A binder for this site on the ABM domain-containing protein from Nocardia panacis faces a mixed chemical problem. The surface is mostly helical, and it places small and hydrophobic residues among polar and charged ones. Covering the nonpolar parts also takes water away from their polar neighbours, so shape, hydrogen bonding and charge have to be reconciled.

The target sequence is: MDYRAVAEAIGEASDRAVIVGAVFTAAPGKAEMIAEALRGARDQVREHEVGNTHYHLARSGDRFIAYERYVSRSAFDEHRRSPAVASLFAFFEREEVLAGPPEIEFYTEL

The starting design, a 91-residue minibinder, is: MAAKKVIEILREMVEDGEYTEEQRKEVFELVASNDLSPDDFDDEEIEEIIDELKNSKLAEQAKRAWEQFKKKGNKFYLISFVVTILQILAE

Here is the predicted structure of the unmutated complex.
Amino acid sequence: MDYRAVAEAIGEASDRAVIVGAVFTAAPGKAEMIAEALRGARDQVREHEVGNTHYHLARSGDRFIAYERYVSRSAFDEHRRSPAVASLFAFFEREEVLAGPPEIEFYTEL
Amino acid sequence: MAAKKVIEILREMVEDGEYTEEQRKEVFELVASNDLSPDDFDDEEIEEIIDELKNSKLAEQAKRAWEQFKKKGNKFYLISFVVTILQILAE
């Protein structure tokens, strides 16, 4: 996963809060594996990343959303290099659990 | 057998303070290709690996990932343990 596009979406010098909206779609039969992995990543971020203020997961069948909030661009930069992110995407690739690429978008908080 | 090989590779990496791309690929291949459960691993060997880790913040995170693997058994947590160790060694 390449988060370099964040600079273009929310401005390169911004110290304002960064919002992440993500959609993951499970491959057939894989939804429970993804649900558990997403909860694990959430718990790691909430436990270890002080700059994360919100990490909410929701599910509709095989489709999952994540809403994440980081207090600053610096906090988000720490997040994108974190074990939680690396672990989640290594899990997705190694276990072939997604039906397609995740849809991840970045926002500046209003 | 696969679990012992994972431990051997991780111990070698930690002892060396670094890892090769071949070691990284091999450990992930072992984790991906096998149905490893917490019971396949010797707790004392894992604790020794954790105790040798530098960077107390990331070492604590590796320890918590292992605790979750023991509790839940989901491969995400085993991968997270490995990934966290690799990040410590890459610094």

All structures and binding outcomes described here come from computational prediction, and none is measured. The binder meets the target through helices 2, 4 and 5. Each mutant is made from the best design so far and compared with it, and every swap is in the binder.

The first mutant swaps R to K at position 64 and S to A at position 80. R64, on helix 4, forms a salt bridge with target E47, while S80, on helix 5, hydrogen bonds to target Q44 and S87. The mutant scores below the starting design and is dropped. K64 keeps the bridge and binder K72 gains one with target D43, but A80 only grazes the serine's partners. The missing hydroxyl is the likelier cost.

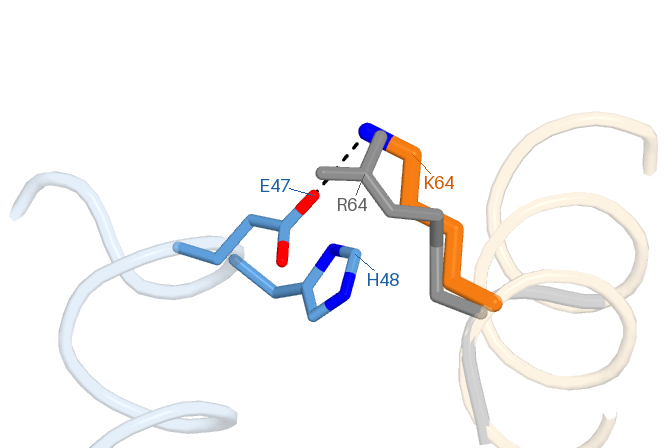
R to K at position 64 is shown near target E47 and H48, with the old side chain gray, the new one orange and target residues blue. In every panel, a dashed line is a polar contact in that particular model; some don't hold up in repeat predictions, and the text doesn't count them.

Two swaps on helix 4 follow, Q to H at position 61 and R to Y at position 64. Q61 rests against target H48 and P83, and R64 pairs with target E47. Predicted binding is essentially unchanged, so the starting design stays. H61 keeps the same neighbours, and Y64 lies against target Q44, E47 and H48. Either aromatic packing replaces the salt bridge or the bridge contributes little.

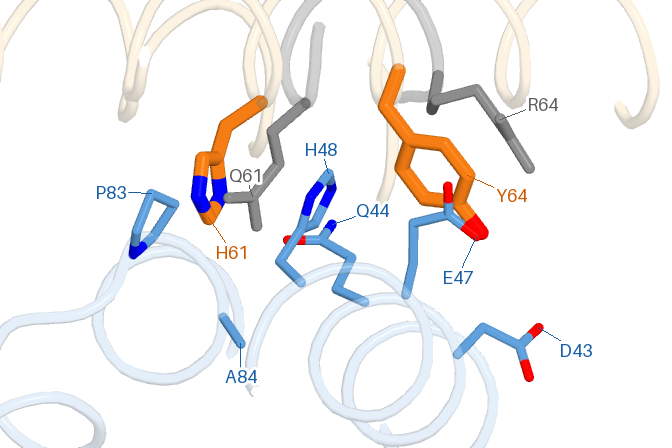
Q to H at position 61 and R to Y at position 64 are shown with target Q44, E47, H48 and P83.

The next mutant combines R to H at position 64 with K to H at position 75, on helix 5. The old residues form salt bridges with target E47 and E95, respectively. It is expected to be a far weaker binder. Both bridges disappear: H64 hardly reaches the target, and H75 hydrogen bonds to target R94 instead. Histidine, shorter and mostly neutral, probably serves these glutamates poorly.

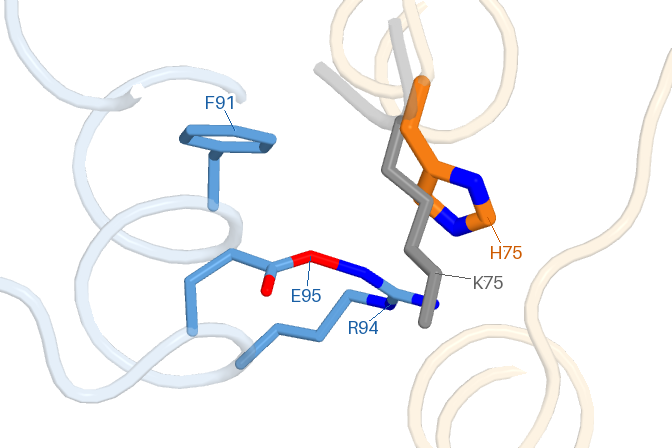
K to H at position 75 is shown with target F91, R94 and E95.

Q to S at position 61 is paired with Q to R at position 87, on helix 5. Both glutamines touch target P83; Q61 also meets target H48, and Q87 hydrogen bonds to the backbone of target R81. This mutant scores far below the starting design. It has no reliable placement on the target, so contacts cannot explain the loss.

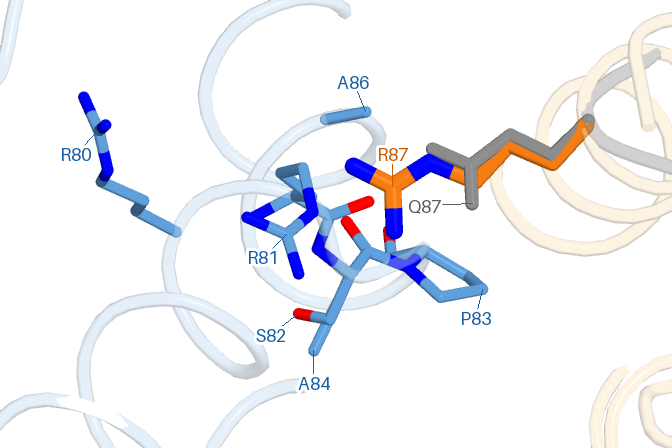
Q to R at position 87 is overlaid on the earlier design's pose near target R81, S82 and P83.

Another mutant carries Q to W at position 61 and S to A at position 80, altering the contact with target H48 and P83 and the hydrogen bonds to target Q44 and S87. It scores about level with the starting design and is not kept. W61 spreads across target Q44, H48, E49, S82, P83 and A84, while A80 loses the hydrogen bonds. A gain in packing may be cancelling a polar loss.

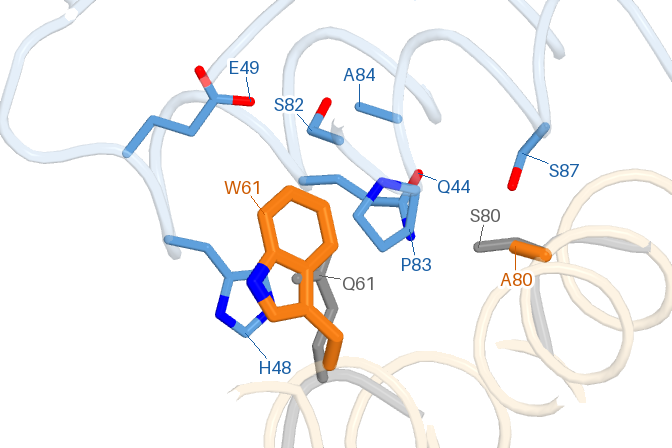
Q to W at position 61 and S to A at position 80 are shown with target Q44, H48, P83 and S87.

F to L at position 28, on helix 2, comes with Q to W at position 61. F28 leans on target R94, and Q61 on target H48 and P83. The mutant is predicted to bind better and becomes the best design so far, carrying both swaps forward. W61 again makes its broad contact, now with binder S80 intact, and the large indole plausibly supplies the gain. However, the surroundings of target R94 also change: L28 only brushes it, binder E29 forms a salt bridge with it, and the like charge of binder R24 is no longer close.

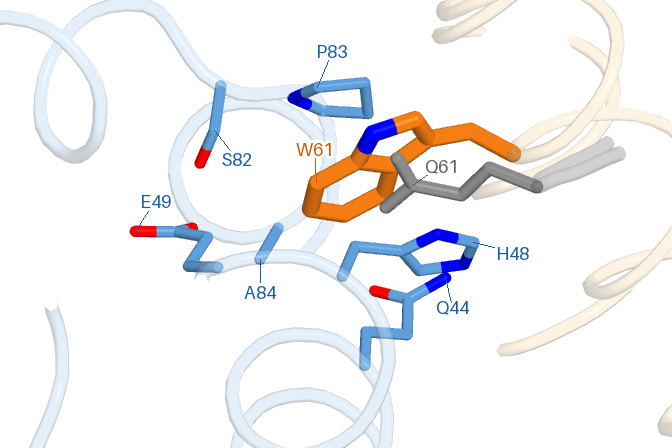
Q to W at position 61 is shown with target Q44, H48, E49, S82, P83 and A84.

On this new background come R to G at position 64 and I to V at position 79. R64 contacts target E47 and H48, and I79, on helix 5, touches target F91. The score hardly moves, and neither swap is retained. V79 still reaches target F91, whereas G64 makes no lasting contact, which suggests that the salt bridge to target E47 is dispensable.

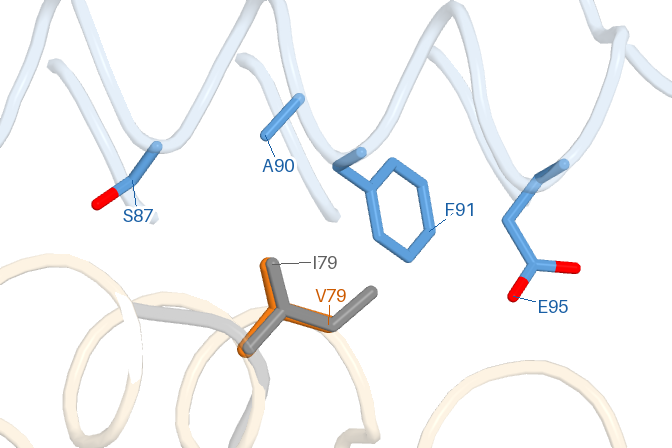
I to V at position 79 is shown with target S87, A90 and F91.

The next swaps are E to W at position 29 and F to Q at position 76. E29, on helix 2, pairs with target R94, while F76, on helix 5, nestles among target A37, G40, A41, Q44, S87, L88 and F91. The mutant is far inferior by the score. No dependable complex emerges; a polar amide probably suits that largely nonpolar pocket badly, though the lost charge may also matter.

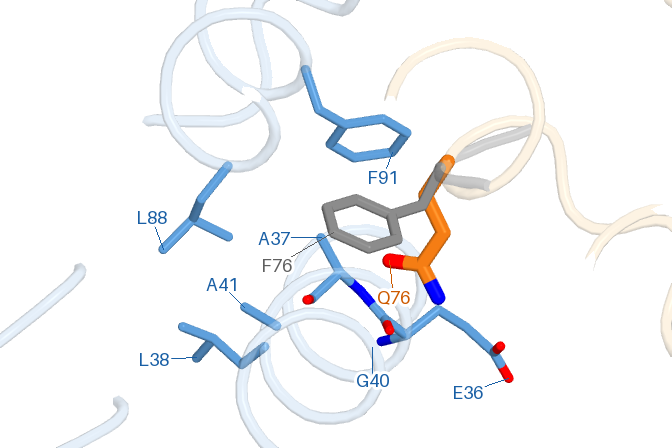
F to Q at position 76 is overlaid on the earlier design's pose near target A37, G40, L88 and F91.

R to D at position 64 and F to V at position 76 alter the partner of target E47 and the ring in the pocket by target F91. Predicted binding is much worse. V76 reaches only target A37, and binder S80 loses its hydrogen bond to target S87. D64 hydrogen bonds to target H48 but brings negative charge near target E47. An underfilled pocket and repulsion could both contribute.

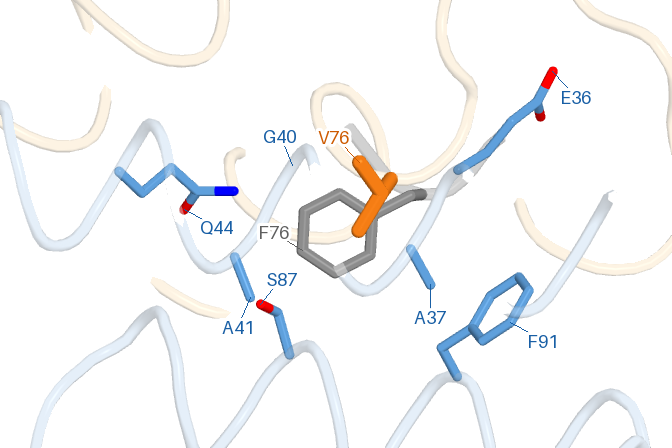
F to V at position 76 is shown with target A37, G40, A41 and F91.

W to Q at position 61 is combined with I to V at position 79. W61 covers the patch around target H48 and P83, and I79 meets target F91. The mutant scores below the best design so far. Q61 retains only target H48 and P83, and V79 shifts to target S87. Since valine is tolerated in an earlier mutant, the loss of the indole is the likelier cause.

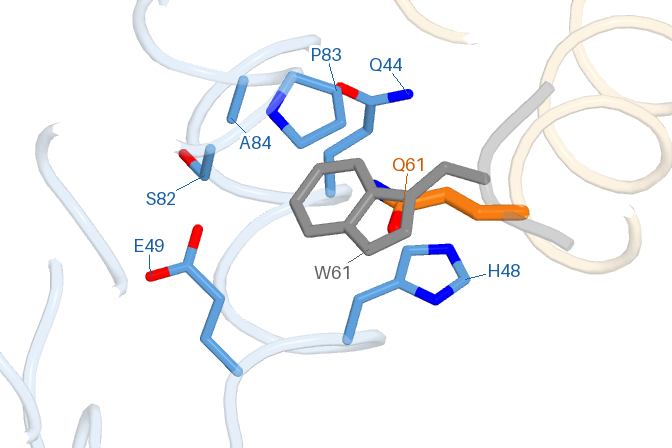
W to Q at position 61 is shown with target Q44, H48, E49 and P83.

With E to D at position 29 and S to L at position 80, the affected contacts are the salt bridge to target R94 and the hydrogen bonds to target Q44 and S87. A far weaker binder is expected. Its position on the target is uncertain, but leucine cannot make those hydrogen bonds and may be too bulky for the serine's space.

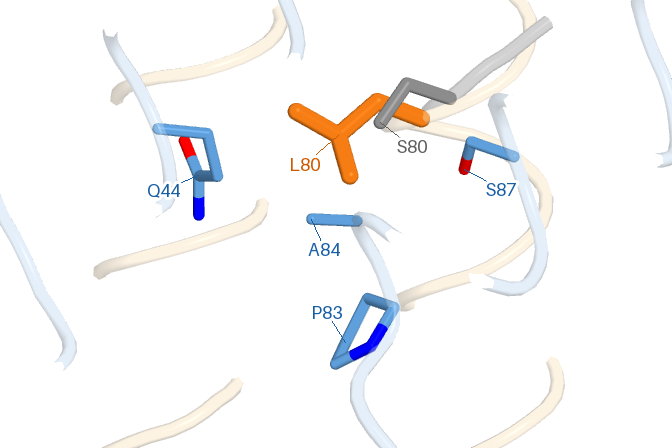
S to L at position 80 is shown with target Q44, P83, A84 and S87.

E to Q at position 29 accompanies W to D at position 61. E29 bridges to target R94, and W61 spans a patch that includes target H48, E49 and P83. This mutant scores far below the best design so far. The prediction settles on no clear arrangement. Aspartate would plausibly give up packing while placing negative charge near target E49, and glutamine cannot form a salt bridge.

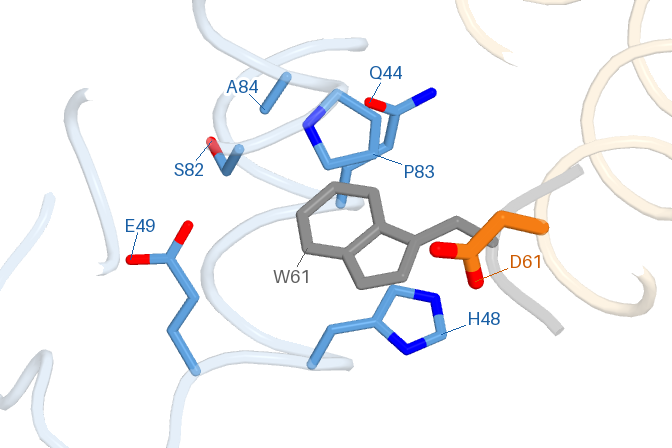
W to D at position 61 is shown with target H48, E49, S82 and P83.

A further mutant has W to Q at position 61 and Y to P at position 77. W61 covers target H48, P83 and their neighbours, and Y77, on helix 5, lies over target G40. It is inferior by the score. Q61 covers less surface, P77 has no stable contact, and binder F76 loses touch with target Q44. Reduced packing probably explains this, and any separate cost of proline is unresolved.

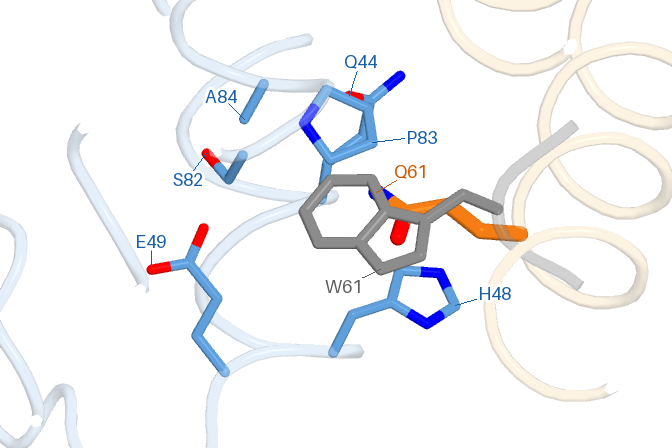
W to Q at position 61 is shown with target Q44, H48, P83 and A84.

A to R at position 32, on helix 2, is tried with F to M at position 76. A32 touches target R94, and F76 fills the pocket by target F91. The mutant is predicted to bind much worse. R32 finds a salt bridge with target E93, but binder K75 loses its bridge to target E95. M76 misses target G40, A41 and Q44, suggesting that a flexible chain replaces the flat ring incompletely.

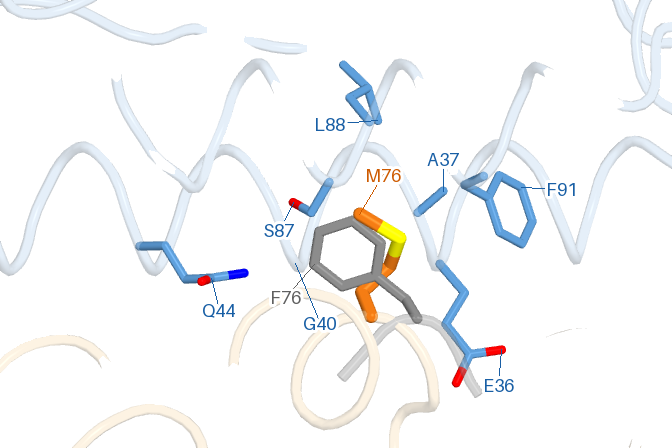
F to M at position 76 is shown with target A37, G40, L88 and F91.

Next come A to E at position 32, beside target R94, and S to T at position 80, which hydrogen bonds to target Q44 and S87. The result is far inferior by the score. There is no trustworthy bound structure to explain it. Threonine keeps a hydroxyl, but its added methyl may crowd the interface, and E32 could be repelled by target E93 or E95.

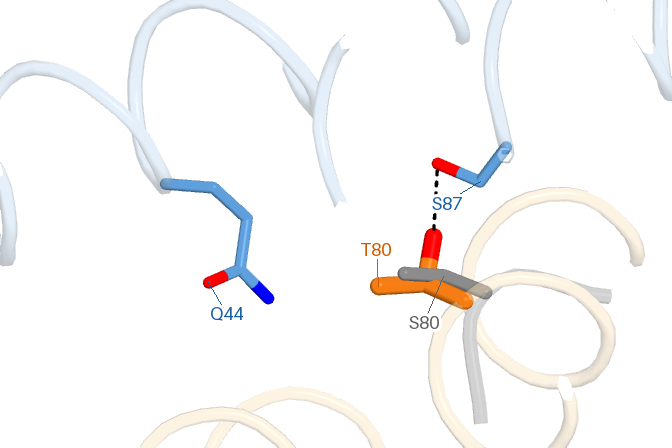
S to T at position 80 is shown with target Q44 and S87.

F to M at position 76 and Y to R at position 77 replace adjacent rings, one in the pocket by target F91 and the other over target G40. This mutant is expected to be a much weaker binder. It cannot be placed with confidence, so a loss of aromatic packing is only a plausible explanation.

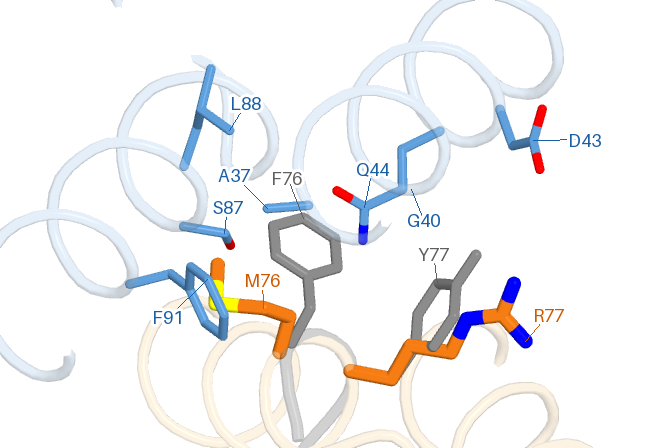
F to M at position 76 and Y to R at position 77 are overlaid on the earlier design's pose near target G40, D43 and F91.

A to F at position 32 is joined by Q to M at position 87. A32 touches target R94, while Q87 meets target P83 and hydrogen bonds to the backbone of target R81. The mutant is superior by the score and becomes the best design so far, with both swaps kept. F32 lies against target F91, R94 and E95, and M87 against target S82 and P83. Added nonpolar contact probably outweighs the lost hydrogen bond and the reduced packing of binder I79 and V83, although neither swap can be credited alone.

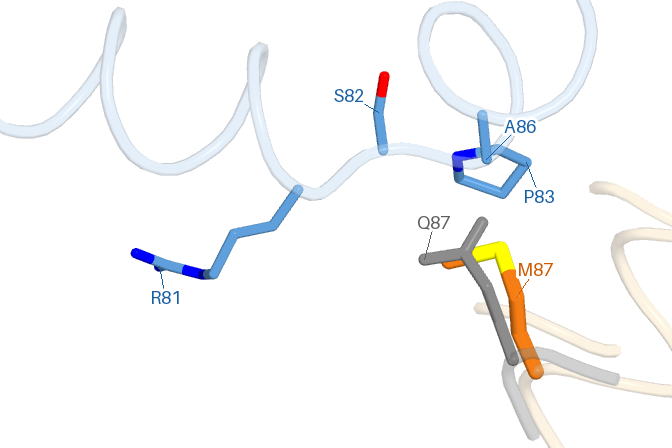
Q to M at position 87 is shown with target R81, S82, P83 and A86.

That design then receives E to P at position 29 and F to M at position 76, changing the partner of target R94 and the ring beside target F91. Predicted binding is far worse. P29 touches target R94 without a salt bridge, and M76 misses target A41 and Q44. Binder K75 and S80 also lose their polar links to target E95 and S87, respectively. Poorer pocket filling and proline strain in helix 2 are both plausible causes.

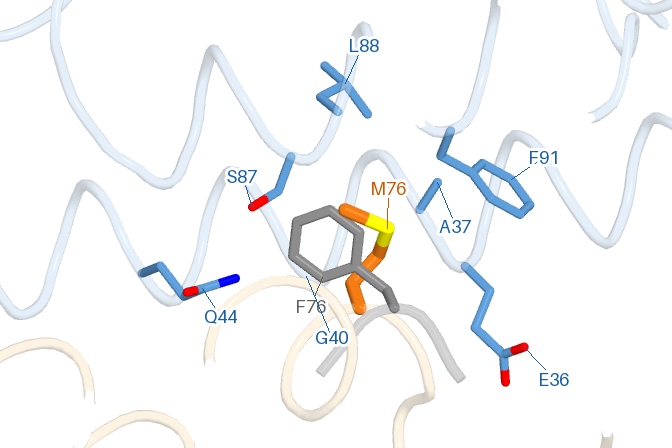
F to M at position 76 is shown with target A37, G40, Q44, S87 and F91.

W to P at position 61 is combined with I to Q at position 79. W61 covers the patch around target H48 and P83, whereas I79 now only skims target S87 and F91. The mutant scores far below the best design so far. Its binding mode is unresolved, but proline removes the indole and may distort helix 4, while glutamine adds polarity near target F91.

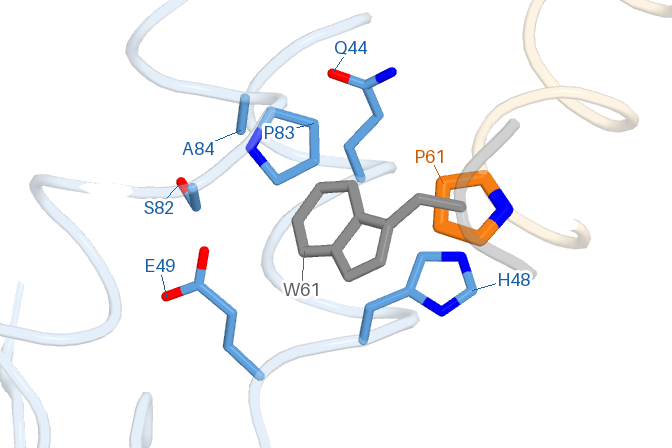
W to P at position 61 is shown with target Q44, H48, E49 and P83.

The best design overall carries F to L at position 28, A to F at position 32, Q to W at position 61 and Q to M at position 87. It is predicted to bind far better than the starting design, and its interface is modelled with confidence.

Its sequence is: MAAKKVIEILREMVEDGEYTEEQRKEVLELVFSNDLSPDDFDDEEIEEIIDELKNSKLAEWAKRAWEQFKKKGNKFYLISFVVTILMILAE

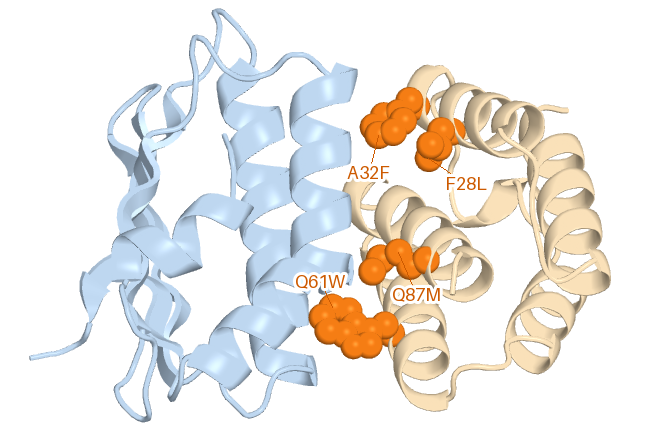
The whole final complex is shown with the target pale blue, the binder pale orange and the side chains that differ from the start as orange spheres.

Against this target, the predictions favor large aromatic side chains around a small polar one. Binder F76 fills the pocket lined by target A37, G40, A41, L88 and F91, binder W61 spans the surface from target H48 to P83, and binder S80 hydrogen bonds to target Q44 and S87. They also favor, as a pair, an aromatic residue at binder position 32 and a flexible nonpolar one at 87. Among the charges, binder K75 opposite target E95 and binder E29 opposite target R94 appear worth keeping, whereas position 64 can do without its salt bridge.

Because the swaps come in pairs, these assignments remain inferences. With that caution, the predictions favor avoiding nonaromatic residues at binder position 76, small or acidic ones at 61, removal or enlargement of the serine at 80, negative charge facing target E47, and proline in the contacting helices.